# Antibody mutations against an NfeD-like domain

A histidine sits in a loop of the target, just ahead of a glycine and a strand carrying two isoleucines, with a phenylalanine and a proline on another loop nearby. The target is the NfeD-like C-terminal domain-containing protein from a Deltaproteobacteria bacterium, possibly just one domain of it, and the binder is an antibody Fv. Every structure and binding change here is a computational prediction, not an observation.

Target sequence: MAIFESLANSLKVLAVGDRVKVTLRPEIGRFPNPMEGQITQKDDSGSFSLKTEHGIIRVSAGDILSITRLTVA

Starting antibody: VH: QVQLVQSGAEVQKPGASVKVSCKASGYTFTLGQMNWVRQATGQGLEWMGWMFIMDGETGYAQKFQGRVTLTRNTSISTAYMELTSLRSEDTAVYYCATNPPDSDTSGNILYYWGQGTLVTVSS VL: DIQLTQSPSSLSASVGDSVTITCRASQGIYGFLAWYQQRPGKVPEVLIYAASTLASGVPSRFSGSGSGTDFTLTISSLQPEDVATYYCQKTYGKPPTFGQGTRLEIK

Numbering runs sequentially along each chain, without an antibody numbering scheme. Antibody residues are marked heavy or light; unmarked residues, such as that histidine, His54, belong to the target.

## 1. What does heavy S103E/light F32D do?

Heavy Ser103 in CDR-H3 grazes Arg58, and light Phe32 in CDR-L1 rests against Phe31 and Pro32.

Computed binding holds about level, so the starting design stays. Heavy Glu103 still only grazes Arg58, while light Asp32 keeps Phe31 and loses Pro32. The light-chain ring seems dispensable in this pairing.

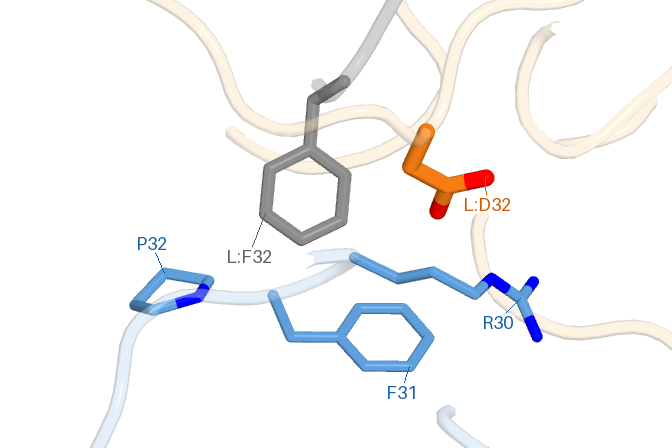
Light F32D beside Arg30, Phe31 and Pro32, with the old side chain gray, the new one orange and target residues blue. The close-ups each come from a single predicted structure, whose polar contacts are dashed; a bond that most other predictions lack is treated as absent in the text.

## 2. What comes of heavy D102Q/light A50D?

Heavy Asp102 brushes Arg58, and light Ala50 in CDR-L2 has no lasting contact.

The prediction hardly moves, and neither mutation is kept. Neither new residue holds on to the target, which probably explains why moving a negative charge between these sites matters little.

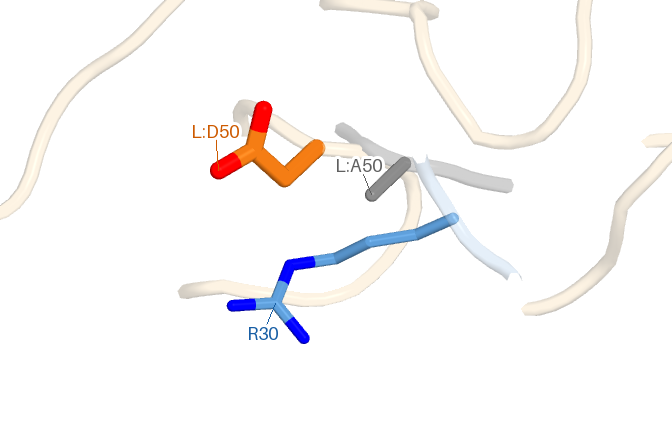
Light A50D with the target's Arg30.

## 3. How does heavy D55N/G107P fare?

Heavy Asp55 in CDR-H2 forms a salt bridge with Lys51. Heavy Gly107 in CDR-H3 hydrogen-bonds to Ile56, backbone to backbone.

The pair brings a large predicted loss and is dropped. The model cannot place this antibody reliably. Asparagine lacks the charge for a salt bridge, and proline lacks a backbone NH, so either could be responsible.

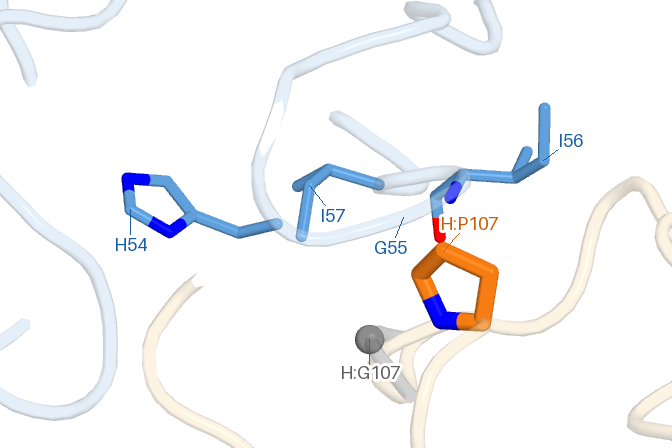
Heavy G107P laid onto the earlier design's pose, near His54, Gly55, Ile56 and Ile57.

## 4. What happens with heavy F52L/S106Q?

Heavy Phe52 in CDR-H2 lies against Lys51 and Ile56. Heavy Ser106 touches Phe31 and Ile57 and hydrogen-bonds to the Arg58 backbone.

Computed binding goes down, and the starting design remains. No dependable pose emerges. Leucine may cover the target less well than a flat ring, or glutamine may be too long for the serine's space.

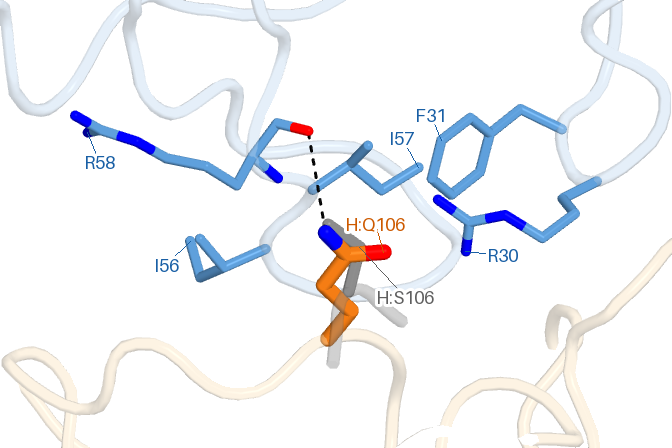
Heavy S106Q among Phe31, Ile57 and Arg58.

## 5. Does heavy P101S/light Y92H change the prediction?

Heavy Pro101 skims Gln41, while light Tyr92 in CDR-L3 leans on Pro32 and His54.

It does, giving a predicted loss, and both are discarded. The binding position becomes uncertain. Serine might loosen CDR-H3, and the smaller, more polar histidine might fit the target's rings poorly.

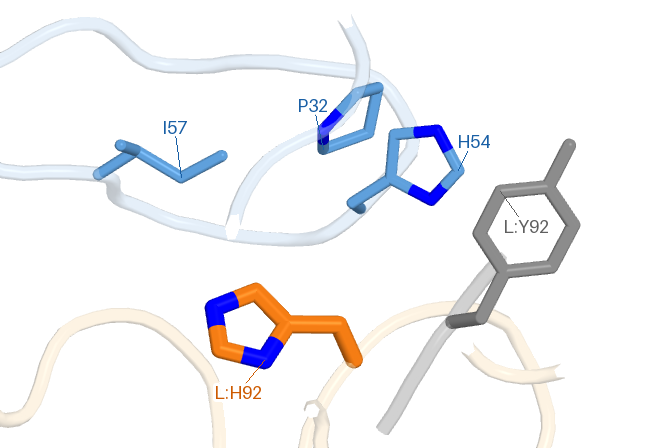
Light Y92H next to Pro32, His54 and Ile57.

## 6. What follows from heavy F52Y/S106G?

The ring on Lys51 and Ile56 changes again, along with the serine that touches Phe31, Ile57 and Arg58.

Computed binding is essentially unchanged, so neither mutation carries forward. Heavy Tyr52 preserves the ring's contacts, but heavy Gly106 only brushes Phe31 and Ile56. New backbone hydrogen bonds, from heavy Asp104 to Arg30 and heavy Asn108 to His54, may offset the one lost at Arg58.

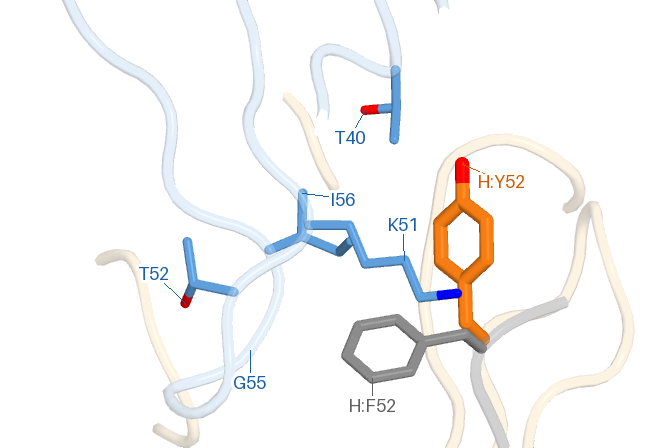
Heavy F52Y with Lys51, Gly55 and Ile56.

## 7. What does heavy G107E/light K94Y do?

Heavy Gly107 makes the backbone bond to Ile56, and light Lys94 only just reaches Glu53.

A predicted loss leaves the starting design in place. The complex has no trustworthy pose. A side chain at heavy 107 could obstruct the close approach of the two backbones, although the tyrosine may also contribute.

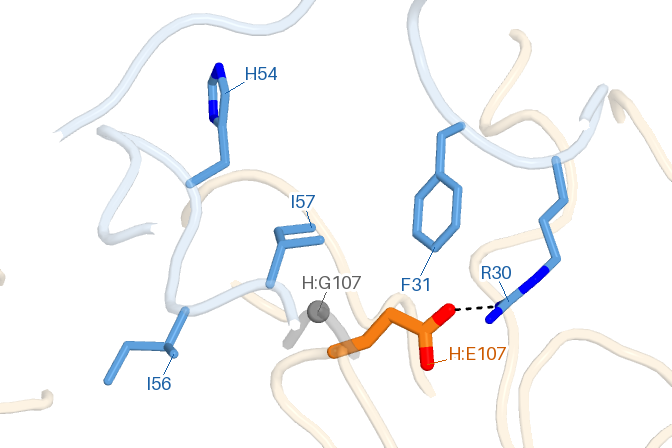
Heavy G107E near His54, Ile56 and Ile57.

## 8. How does heavy Q33K/D102S turn out?

Both old residues make faint contacts: heavy Gln33 in CDR-H1 with Gly55 and Ile56, and heavy Asp102 with Arg58.

Computed binding goes down sharply, and the pair is set aside. No reliable pose is found, and the faint contacts do not explain why. Added positive charge might be unwelcome at a site bearing Lys51 and Arg58.

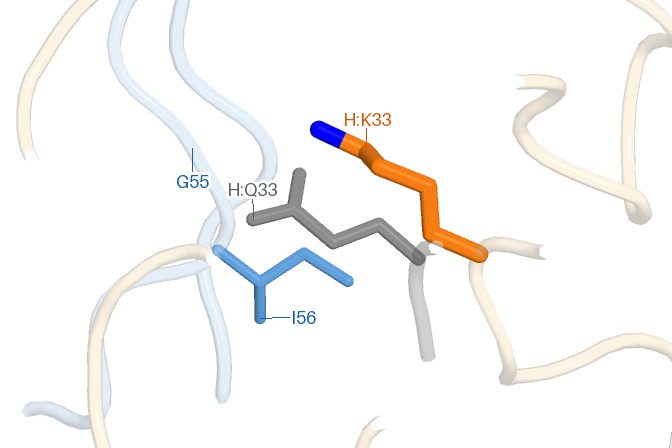
Heavy Q33K beside Gly55 and Ile56.

## 9. What comes of heavy S103E/light A50P?

Heavy Ser103 grazes Arg58, and light Ala50 has no regular partner.

The result is a large predicted gain, and this becomes the best design so far. Heavy Glu103 hydrogen-bonds to Ser60 and, through its backbone, to Arg30, which light Pro50 brushes. Heavy Gln33 and Asn108 now bond to the backbones of Ile56 and His54, respectively, and heavy Pro101 settles against Ile56.

The whole interface appears better seated. Heavy S103E brought no predicted gain with a different partner in trial 1, so the credit belongs to the pair.

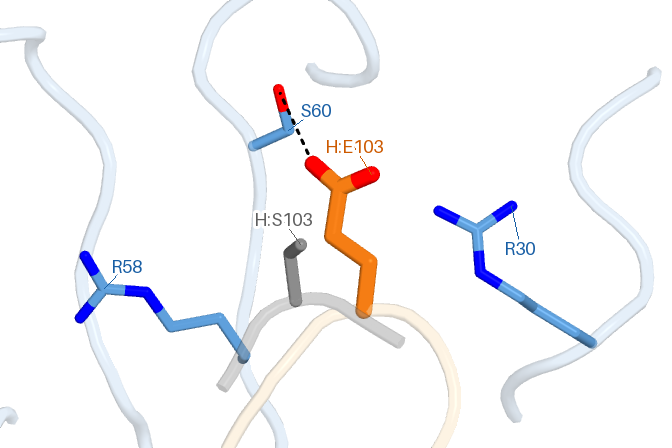
Heavy S103E with Arg30, Arg58 and Ser60.

## 10. What happens with heavy D55F/G107R/light F32N?

Heavy Asp55 pairs with Lys51, heavy Gly107 bonds to Ile56, and light Phe32 now covers Arg30, Phe31 and Pro32.

Computed binding goes down steeply, so the trial 9 design stays. The pose is unresolved. Losing a salt bridge and crowding the backbone pairing are both plausible causes, and the asparagine's share is unknown.

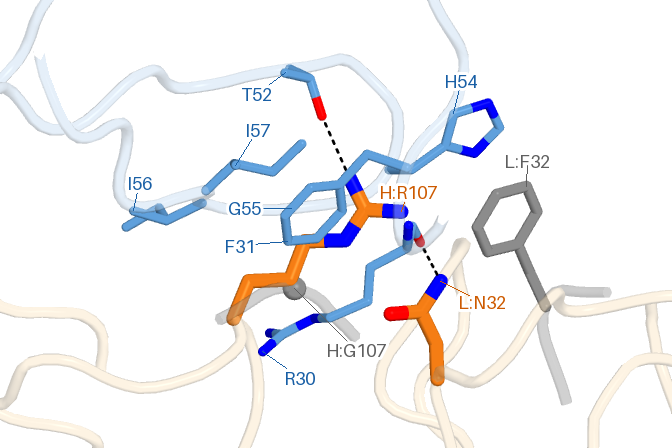
Heavy G107R and light F32N with Arg30, Phe31, His54 and Ile56.

## 11. How does heavy I53L/E57D/D102S fare?

In CDR-H2, heavy Ile53 has no stable contact and heavy Glu57 forms a salt bridge with Lys51. Heavy Asp102 brushes Arg58.

Computed binding goes up, and all three join the best design so far. Heavy Asp57 keeps the bridge and also lies against Lys51, so the shorter acid may fit more snugly, though its effect is not isolated. Heavy Leu53 and Ser102 add no contacts, and heavy Asn108 loses a side-chain bond to His54.

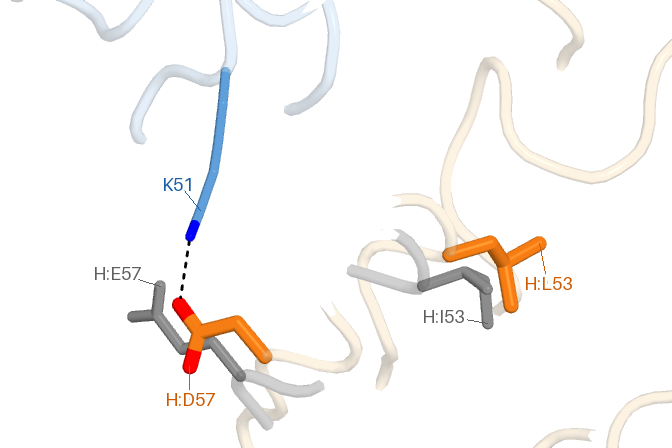
Heavy E57D and I53L with Lys51.

## 12. What follows from heavy N108T/light A51D?

Heavy Asn108 pairs its backbone with that of His54. Light Ala51 skims Gly29 and Arg30.

This is a predicted loss, and the trial 11 design stands. Yet heavy Thr108 keeps the pairing and adds a side-chain bond to the His54 backbone, while light Asp51 presses against Gly29 and Arg30. These contacts do not account for the result; shielding an acid from water without a salt bridge is one possible cost.

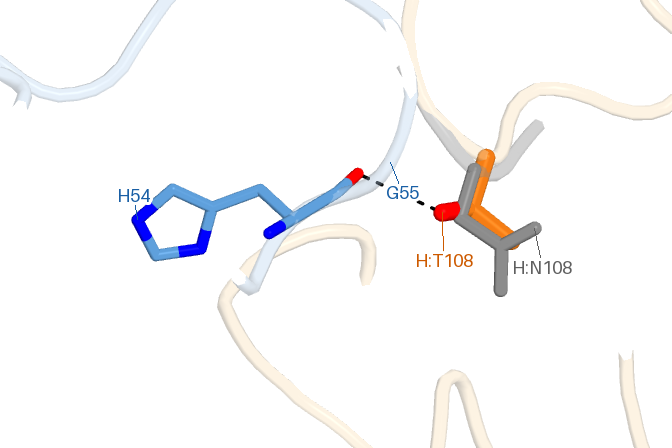
Heavy N108T beside His54 and Gly55.

## 13. What does heavy L31M/F52P/P101F do?

Heavy Leu31 rests on Gln41, heavy Phe52 spans Lys51, Gly55 and Ile56, and heavy Pro101 meets Ile56.

A large predicted loss rules out the set. The model settles on no convincing pose. Removing one ring and adding another may spoil the fit around Ile56, and both proline changes could reshape their loops.

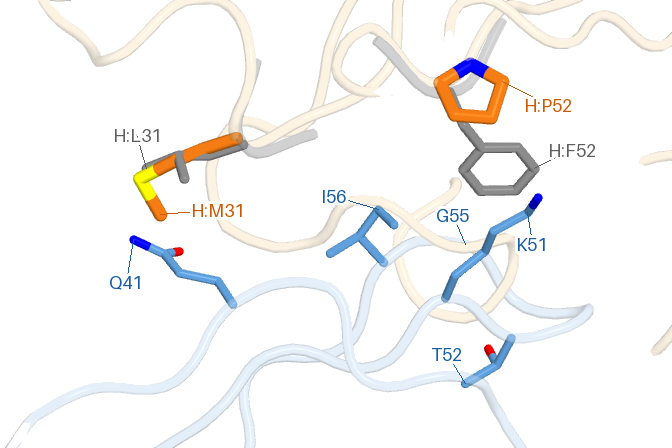
Heavy F52P and L31M laid onto the earlier design's pose, with Gln41, Lys51 and Ile56.

## 14. Does heavy L31K/light T91V change the prediction?

Heavy Leu31 in CDR-H1 lies on Gln41, and light Thr91 in CDR-L3 grazes His54.

It yields a predicted gain, and both mutations enter the best design so far. Heavy Lys31 stays on Gln41, while light Val91 has no lasting contact. Heavy Trp50 gains contact with Glu53, light Ala51 closes on Arg30, and light Tyr92 bonds to the Arg30 backbone as heavy Glu103 loses its bond to that residue. The benefit is probably indirect.

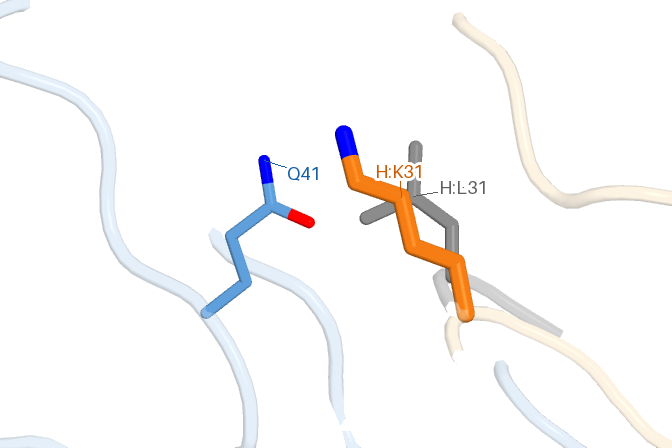
Heavy L31K with Gln41.

## 15. What comes of heavy S102Y/light Y92F?

Heavy Ser102 brushes Arg58. Light Tyr92 touches Phe31, Pro32 and His54 and hydrogen-bonds to the Arg30 backbone.

Computed binding goes down markedly, so the trial 14 design stays. Light Phe92 keeps the packing and reaches Ile57, but has no hydroxyl for the bond. Heavy Asn108 also loses its His54 pairing. Those bonds may outweigh extra packing, though heavy Tyr102, still just brushing Arg58, could share the blame.

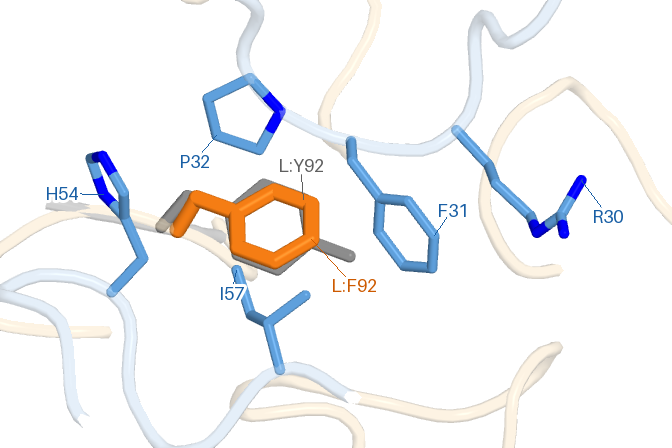
Light Y92F among Arg30, Phe31, Pro32, His54 and Ile57.

## 16. How does heavy K31R/S106D turn out?

Heavy Lys31 lies on Gln41. Heavy Ser106 sits against Ile57 and Arg58, bonding to the latter's backbone.

The pair is dropped after a large predicted loss. Heavy Arg31 only skims Gln41 and Ile56. Heavy Asp106 trades the serine's contacts for a salt bridge with Arg30, and the His54 pairing of heavy Asn108 disappears. The acid may draw CDR-H3 away from the strand.

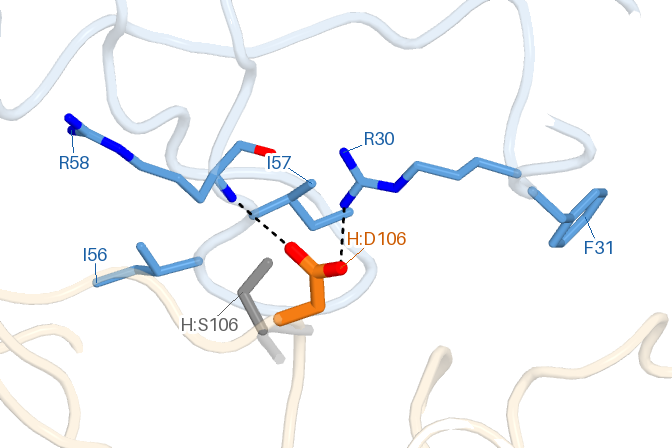
Heavy S106D with Arg30, Ile57 and Arg58.

## 17. What happens with heavy K31R/light F32P?

Heavy Lys31 contacts Gln41, and light Phe32 rests on Phe31 and Pro32.

Computed binding goes down a long way, and neither mutation is kept. Heavy Arg31 holds Gln41, but light Pro32 merely brushes Gly29. Light Tyr30 moves onto Pro32 and His54, and heavy Asn108 again loses its pairing. Since aspartate was tolerated at light 32, proline may be distorting CDR-L1, though the arginine recurs from trial 16 and could matter too.

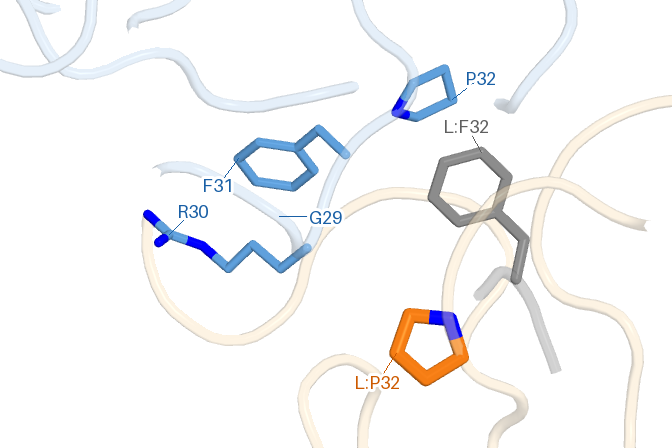
Light F32P near Gly29, Arg30, Phe31 and Pro32.

## The resulting design

The overall best comes from trial 14 and shows a large predicted gain over the start, with a confidently modelled interface. It carries heavy L31K/I53L/E57D/D102S/S103E and light A50P/T91V.

Final antibody: VH: QVQLVQSGAEVQKPGASVKVSCKASGYTFTKGQMNWVRQATGQGLEWMGWMFLMDGDTGYAQKFQGRVTLTRNTSISTAYMELTSLRSEDTAVYYCATNPPSEDTSGNILYYWGQGTLVTVSS VL: DIQLTQSPSSLSASVGDSVTITCRASQGIYGFLAWYQQRPGKVPEVLIYPASTLASGVPSRFSGSGSGTDFTLTISSLQPEDVATYYCQKVYGKPPTFGQGTRLEIK

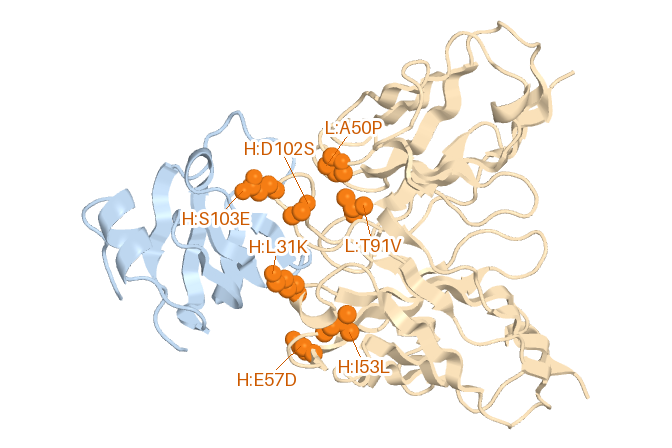
The whole final complex, with the target pale blue, the antibody pale orange and side chains that differ from the start as orange spheres.

## What this target wants from a binder

The predictions favor backbone hydrogen bonds along the stretch from His54 to Arg58, supplied by heavy Gln33, Ser106, Gly107 and Asn108 and light Gly93. That suggests keeping glycine at heavy 107 and a small, uncharged residue at heavy 106.

Around Lys51, they favor acids at heavy 55 and 57, with aspartate at both in the best design. An aromatic ring at heavy 52 covers Lys51 and Ile56, heavy Pro101 meets Ile56, and heavy Trp50 lies over Glu53 to Gly55.

On the loop from Arg30 to Pro32, they favor tyrosine at light 92, which offers both a ring and a hydroxyl, supported by light Phe32, Pro50 and Ala51. Heavy Glu103 is favored in combination with light Pro50.

The predictions discourage replacing heavy Gly107, neutralizing heavy Asp55, removing the ring at heavy 52, and placing proline at light 32 or arginine at heavy 31. Each was tried only alongside other mutations, so these warnings are inferences. An extra salt bridge or more packing is not expected to help if the backbone bonds are lost along the way.